Our target is 2-C-methyl-D-erythritol 2,4-cyclodiphosphate synthase from a Marinimicrobia bacterium: MYRIGQGIDFHQLVENVPLIIGNVTIPFHKGSEGHSDGDVLFHALTDAIFGSIGAGDLGFHFPSTSSKWKDADSTIFLKYAVKMLKDKKYKIVNTDSTIILQKPKISAYIPKIKKKISQITDCNNVSIKSTTTDYLGFVGNSMGICAISNVLICKDS

And here is our starting design, a 69-residue minibinder: QRIVLIAATTEDLPGYRIYRMIFLDRRTGDTFKVRAFVPTSDPNPRAVVRRVVERRRRRHLRWAAEVYQ

In silico complex, binder last:
């Protein structure tokens, strides 16, 4: 038996804040703003895992009204979702993520991001892609960033 | 002063400096972090850091107003 999960996340890009994607800091004049470290990829992947096991979403588990999670490293959220998945006797078969941003180019950072995801999820089948909007809309003018993540899970008999 | 700086460090990277600061809200007892990422070529890094701090401070104060209402 296989189950799928999907997560979608957006963050505003603001001047002179670190851009963190997949726990990797990427040099750029803008970075993501949010209640946590603003890691759009780890948030989307965390939500994908929660969705695959029917456990709600990131906001349910880590409310923005709680001071406990303010400025949290998003690895905390992803590790929590993976632990819940494993406690339910599931394993991750593969992940497939798309990062949607106009700038900067992130292709050079993808191998390191894949490694971090593999270490946290215990899954080597990690696909990460990026795309622009060809200068259209809020992504195209670097006002925001989006990530879409999908996960396939199966029972870890 | 309601919002007080309690810790600050810097880290130098090729082409950039990261400013890491922790502030205390004396009214609520909460802390919040500010991280500013500034190119070393910037002619006025202190002004950049102040702008980043003020943006984060306003966000903290909005959050506190919502949570402690």

The site is mostly loops. The binder's third strand lies against the target's N16 to P18 stretch, with a backbone-to-backbone hydrogen bond from binder F37 to target N16, and also reaches target K70 and D71. From the second strand, binder Y16 meets target P27. The binder's helix runs from target N16 past E33 and G34 to the S64 to K70 region.

All the structures and binding changes here are computed predictions, not laboratory observations. We compare each variant with the baseline, meaning the best design so far, and every edit is to the binder.

We begin with V38S. In simulations of the complex, this variant binds far less favorably than the baseline. The binder's V38, on the third strand, only grazes target N16, yet with serine the binder cannot be placed reliably. So light a contact doesn't explain the loss; perhaps valine, a good strand former, supports the binder's own structure. We keep the starting design.

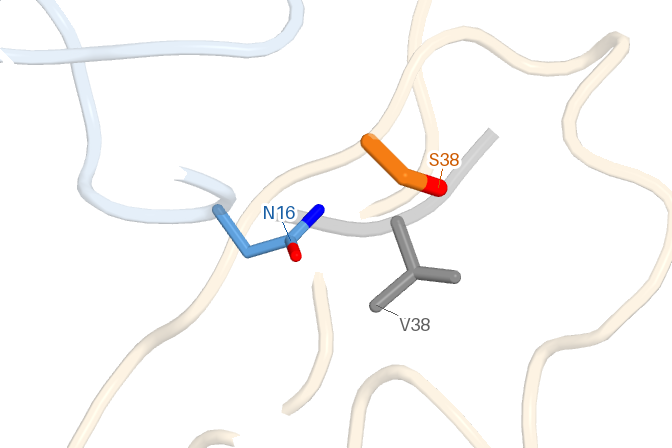
V38S beside target N16, with the old side chain in gray, the new one in orange and the target in blue. Throughout, dashed lines are the polar contacts of just the one model drawn; a bond that most other predictions lack is treated as absent in the text.

Predicted affinity after R55E+R59G stands below that of the baseline. On the binder's helix, R55 rests against target V14, while R59 lies along target E33 and G34 and hydrogen-bonds to the G34 backbone. The variant has no dependable bound structure. An acid near target E33 could be repelled, and glycine could loosen the helix, but we can't separate the edits. Neither is kept.

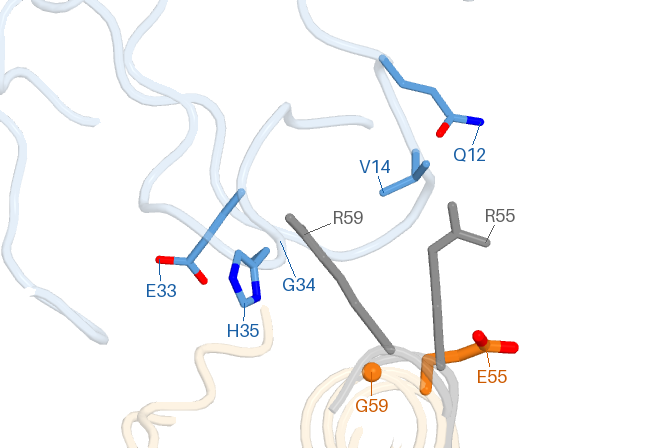
R55E+R59G, with target Q12, V14, E33, G34 and H35.

For F37M, the computed binding outlook is strongly positive. Methionine preserves the third strand's hydrogen bonds to target N16 and its contacts with V17, P18 and P27, and now also nestles against N16. Elsewhere, binder L13 reaches target T25, and binder Y16 meets target H29 and bonds to its backbone, though binder W63 leaves target H35. Plausibly, removing a rigid ring lets the strands settle better against these loops. This becomes our baseline.

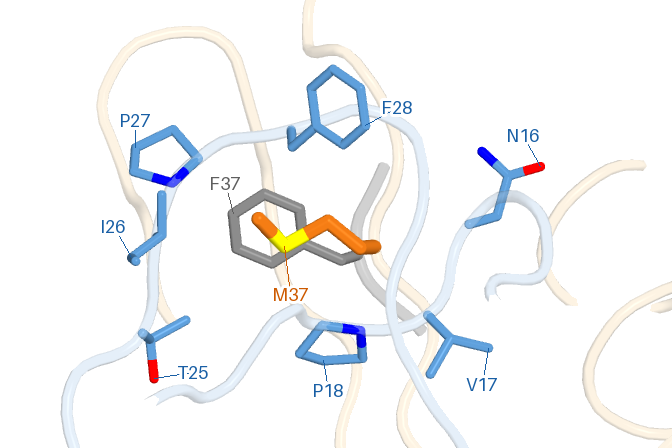
F37M among target N16 to P18 and T25 to F28.

T31R+V48I is modelled as a probable wash on this target. Binder position 31, on the third strand, bonds to target K70 through its backbone, which arginine can do just as threonine does. On the helix, isoleucine touches target N16 as valine did. Binder R59 slips off target E33, with no evident net cost, and the baseline stays.

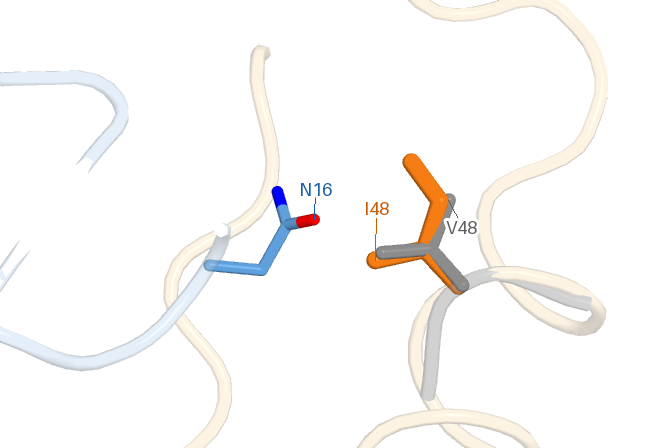
V48I next to target N16.

Now E66R, which in simulation binds about as favorably as the baseline. This reverses a charge on the binder's helix, but neither side chain makes lasting contact with the target, which probably explains the indifference. We leave it behind.

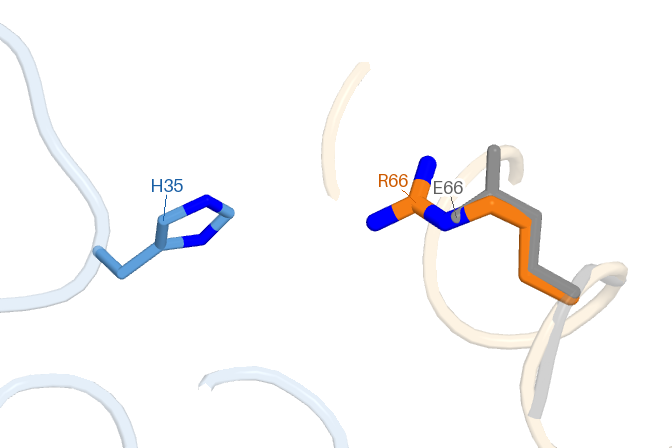
E66R, shown with target H35.

After D30L, expected affinity stands level with the baseline. The aspartate, on the binder's third strand, only brushes target S67 and K70. Leucine makes firmer contact with S67, while binder R56 ends up near the like-charged target K70. A small polar serine presumably offers leucine little greasy surface to bury. We keep the aspartate.

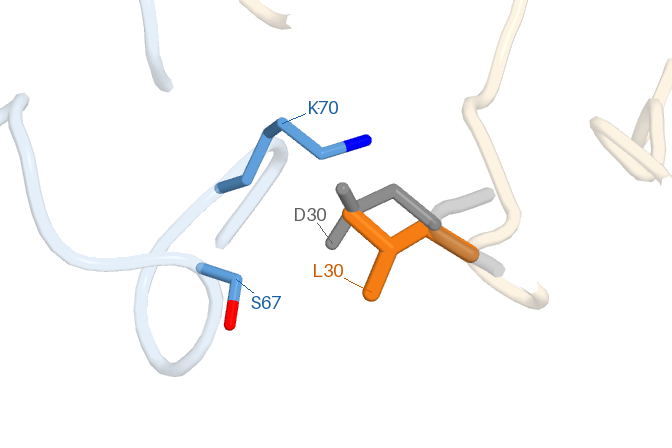
D30L with target S67 and K70.

With M37A, the predicted outlook for binding is likely neutral. Alanine gives up target V17 and P27 but holds on to N16, P18 and the backbone hydrogen bonds. Binder I18 moves onto target P18 and binder H60 bonds to target K70, while binder V52 leaves target N16. Since so small a residue suffices, the earlier gain may owe more to losing phenylalanine than to acquiring methionine. Methionine stays in the baseline.

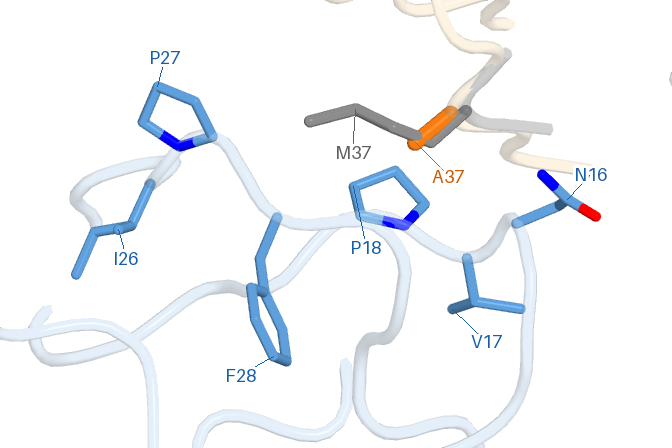
M37A among target N16 to P18 and I26 to F28.

Take F32L+M37R: the prediction is a large impairment. On the binder's third strand, position 32 skims target K70 and D71 with either side chain. Arginine at 37 keeps the bonds to target N16 and adds one to the F28 backbone, but loses V17 and P27. Binder Y16 also comes away from target P27 and F28, and binder L13 from target T25. A long, charged side chain may disrupt this largely nonpolar patch, though F32L could contribute. We take neither edit.

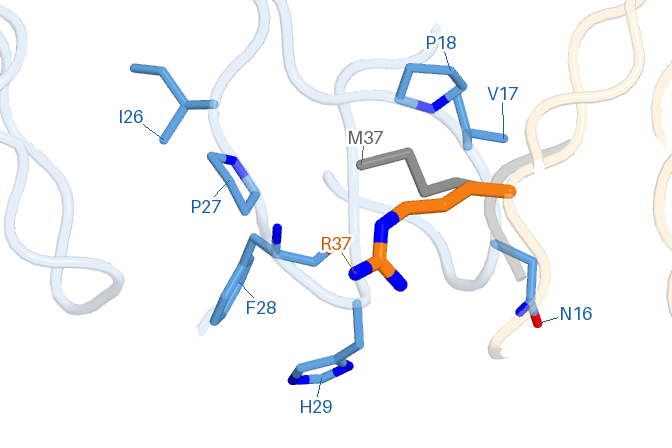
M37R with target N16 to P18 and I26 to H29.

In the simulated complex, the R56H variant binds about as well as the baseline. Arginine, on the binder's helix, forms a salt bridge with target D71, whereas histidine merely grazes target V17. Hydrogen bonds from binder T31 to target K70 and from binder R55 to the target's E15 backbone go too. The bridge looks dispensable, perhaps because water competes for those charges. The baseline is unchanged.

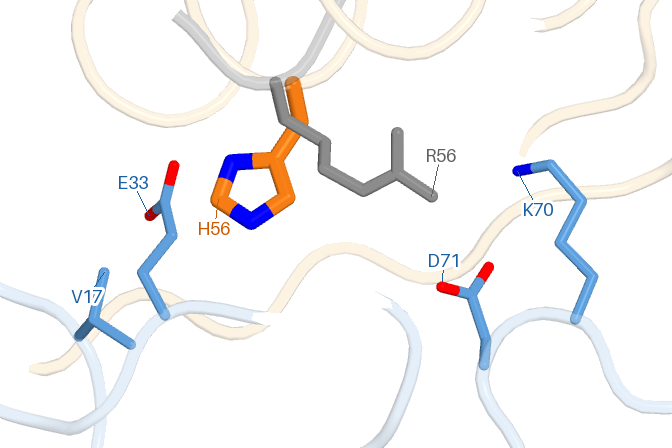
R56H with target V17, E33, K70 and D71.

Computed affinity after D30H+M37Q falls below the baseline's. Histidine at binder position 30 hardly reaches target S67. Glutamine at 37 keeps the bonds to target N16 and adds others to the I26 and F28 backbones, but its snug contact shrinks to P18. Binder V67 also loses target T65. The new bonds may not repay stripping water from a polar amide, although the histidine could share the blame. Both edits are dropped.

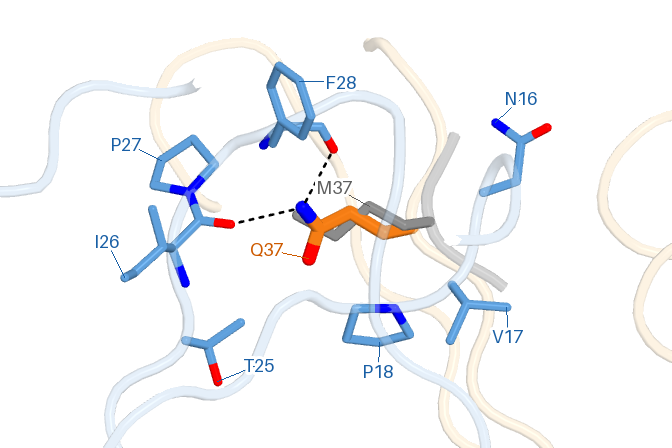
M37Q among target N16 to P18 and T25 to F28.

For Y16S+K33N, the modelled binding outlook is likely negative. The tyrosine, on the binder's second strand, covers target P27, F28 and H29, and serine holds none of them. Asparagine at binder position 33 keeps lysine's contact and backbone bond with target D71. Binder L13 and M37 lose contacts as well. The missing ring is the likelier cause, though it isn't tested alone, and we stay with the baseline.

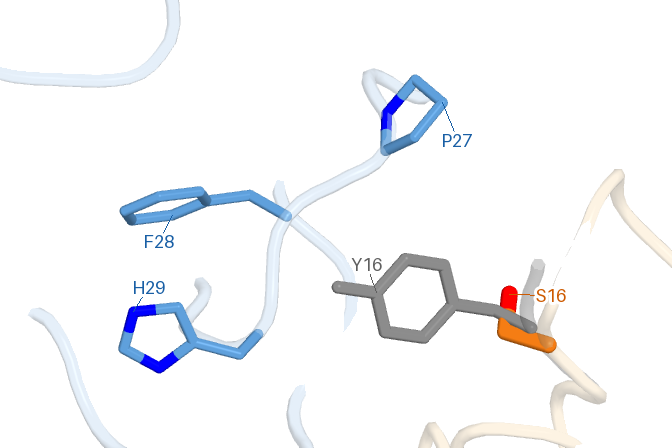
Y16S beside target P27, F28 and H29.

R56E comes out of the calculation as a probable wash. The binder's helix loses its salt bridge to target D71 and puts a negative charge near target E33, and binder T31 loses its bond to target K70. Those contacts would suggest a penalty, so they don't explain the result. As with histidine, the position seems tolerant. We keep arginine.

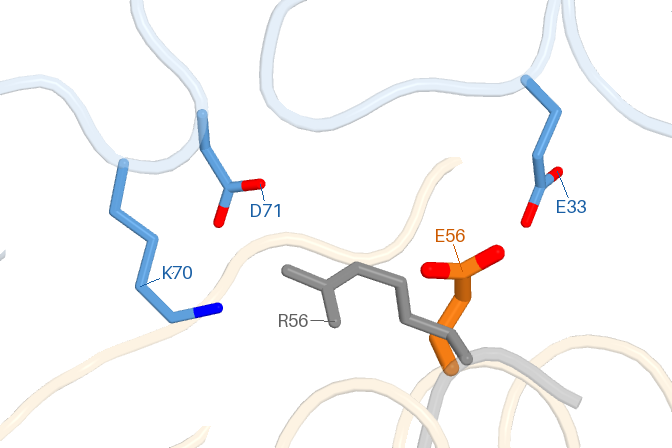
R56E with target E33, K70 and D71.

When L13F is simulated, it binds about as favorably as the baseline. From the binder's first strand, leucine touches target T25, and phenylalanine extends across I26 and P27 too. Binder Y16 gains a bond to the target's F28 backbone, but binder M37 loses close contact with target N16 and P27. Gains and losses may cancel, and leucine stays.

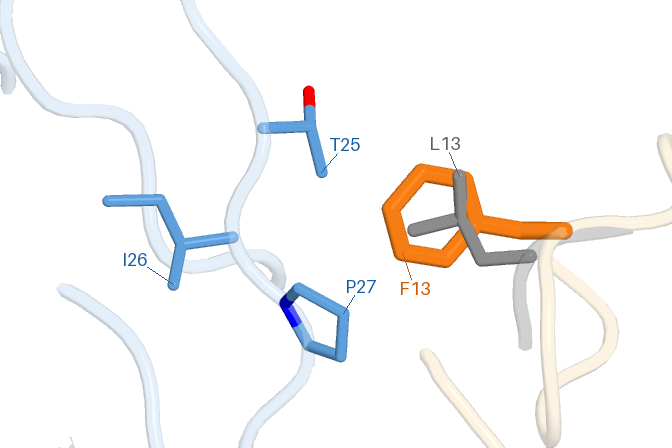
L13F alongside target T25, I26 and P27.

Affinity after Y16F is predicted to be level with the baseline's. Without its hydroxyl, the binder's ring still lies against target P27, F28 and H29, but the hydrogen bond to the H29 backbone is gone. Set beside the serine variant, this suggests that the ring matters more than the bond. We retain tyrosine.

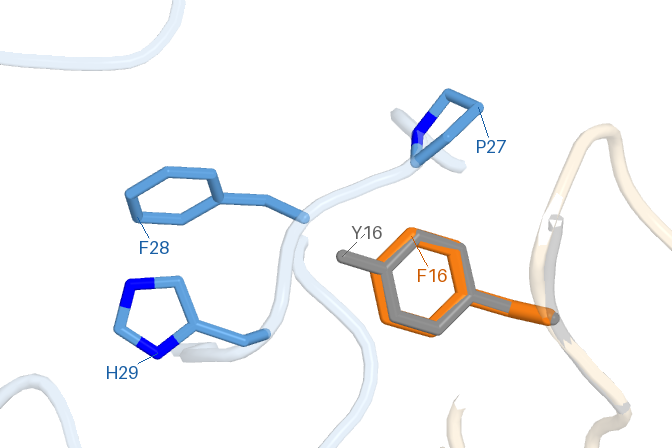
Y16F with target P27, F28 and H29.

For D30E, the computed outlook is likely neutral. The longer acid turns the third strand's glancing contact with target K70 into a salt bridge. Binder W63 regains target H35, while binder R59 no longer lies snugly against target E33. Pairing with a flexible lysine may cost about as much as it returns, and the edit isn't carried forward.

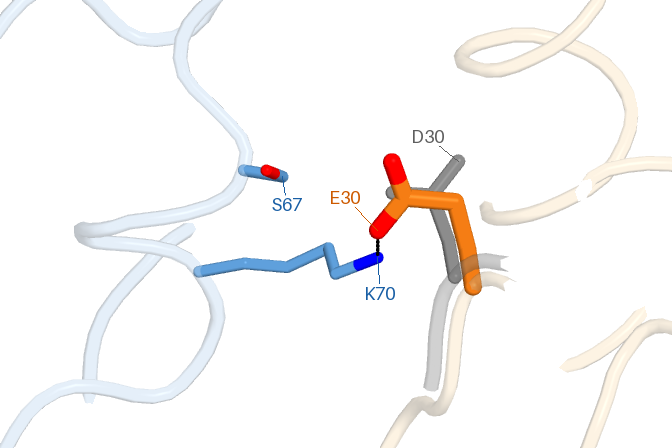
D30E with target S67 and K70.

Consider I18L+R59M, for which the prediction is a probable improvement. On the binder's second strand, isoleucine only brushes target P18 and T25, whereas leucine, branching farther from the backbone, settles onto the P18 ring. On the helix, methionine stays against target E33 but gives up arginine's salt bridge there and its hold on G34. Binder H60 gains a bond to target K70, while binder L13, M37 and R55 let go of target T25, P27 and E15, respectively. Better nonpolar fit may outweigh the lost polar bonds, but neither edit can take the credit alone. We adopt both.

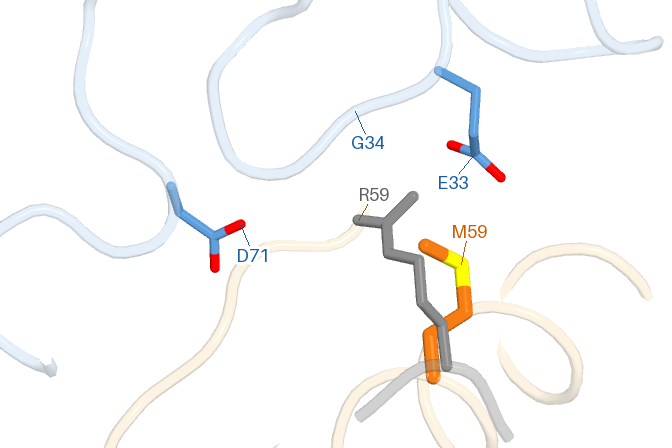
R59M with target E33, G34 and D71.

So our best design carries I18L+F37M+R59M. It has a confidently modelled interface and is predicted to bind far better than the starting design.

Here is its sequence: QRIVLIAATTEDLPGYRLYRMIFLDRRTGDTFKVRAMVPTSDPNPRAVVRRVVERRRRMHLRWAAEVYQ

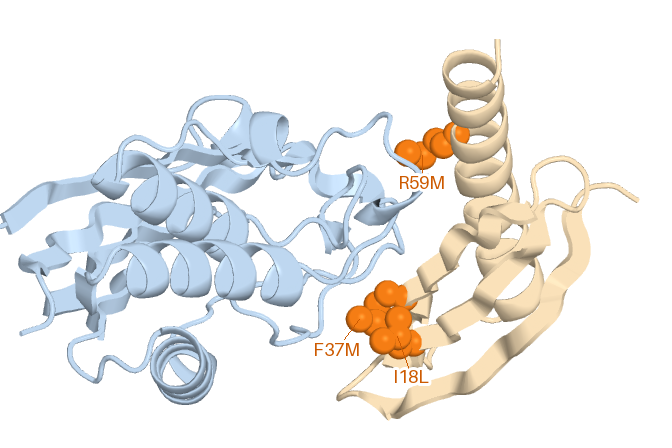
The whole final complex, with the target in pale blue, the binder in pale orange and the side chains that differ from the start as orange spheres.

What does this target want from a binder? The predictions favor a strand whose backbone bonds to target N16, with a small or flexible nonpolar side chain, methionine or alanine, at binder position 37. They favor an aromatic ring at binder position 16 against target P27 to H29, and, taken as a pair, leucine at 18 against target P18 with methionine at 59 against target E33. Binder K33, H60, W63 and V67 complete the interface along target S64 to D71, though their individual worth is untested.

The predictions argue against phenylalanine at binder position 37 and serine in place of binder V38. With less certainty, because the edits came in pairs, they also disfavor arginine or glutamine at 37, serine at 16, and R55E+R59G. Changing the charge at binder positions 30, 56 or 66 alone makes little predicted difference, so at this site a good fit against the loops appears to count for more than an extra salt bridge.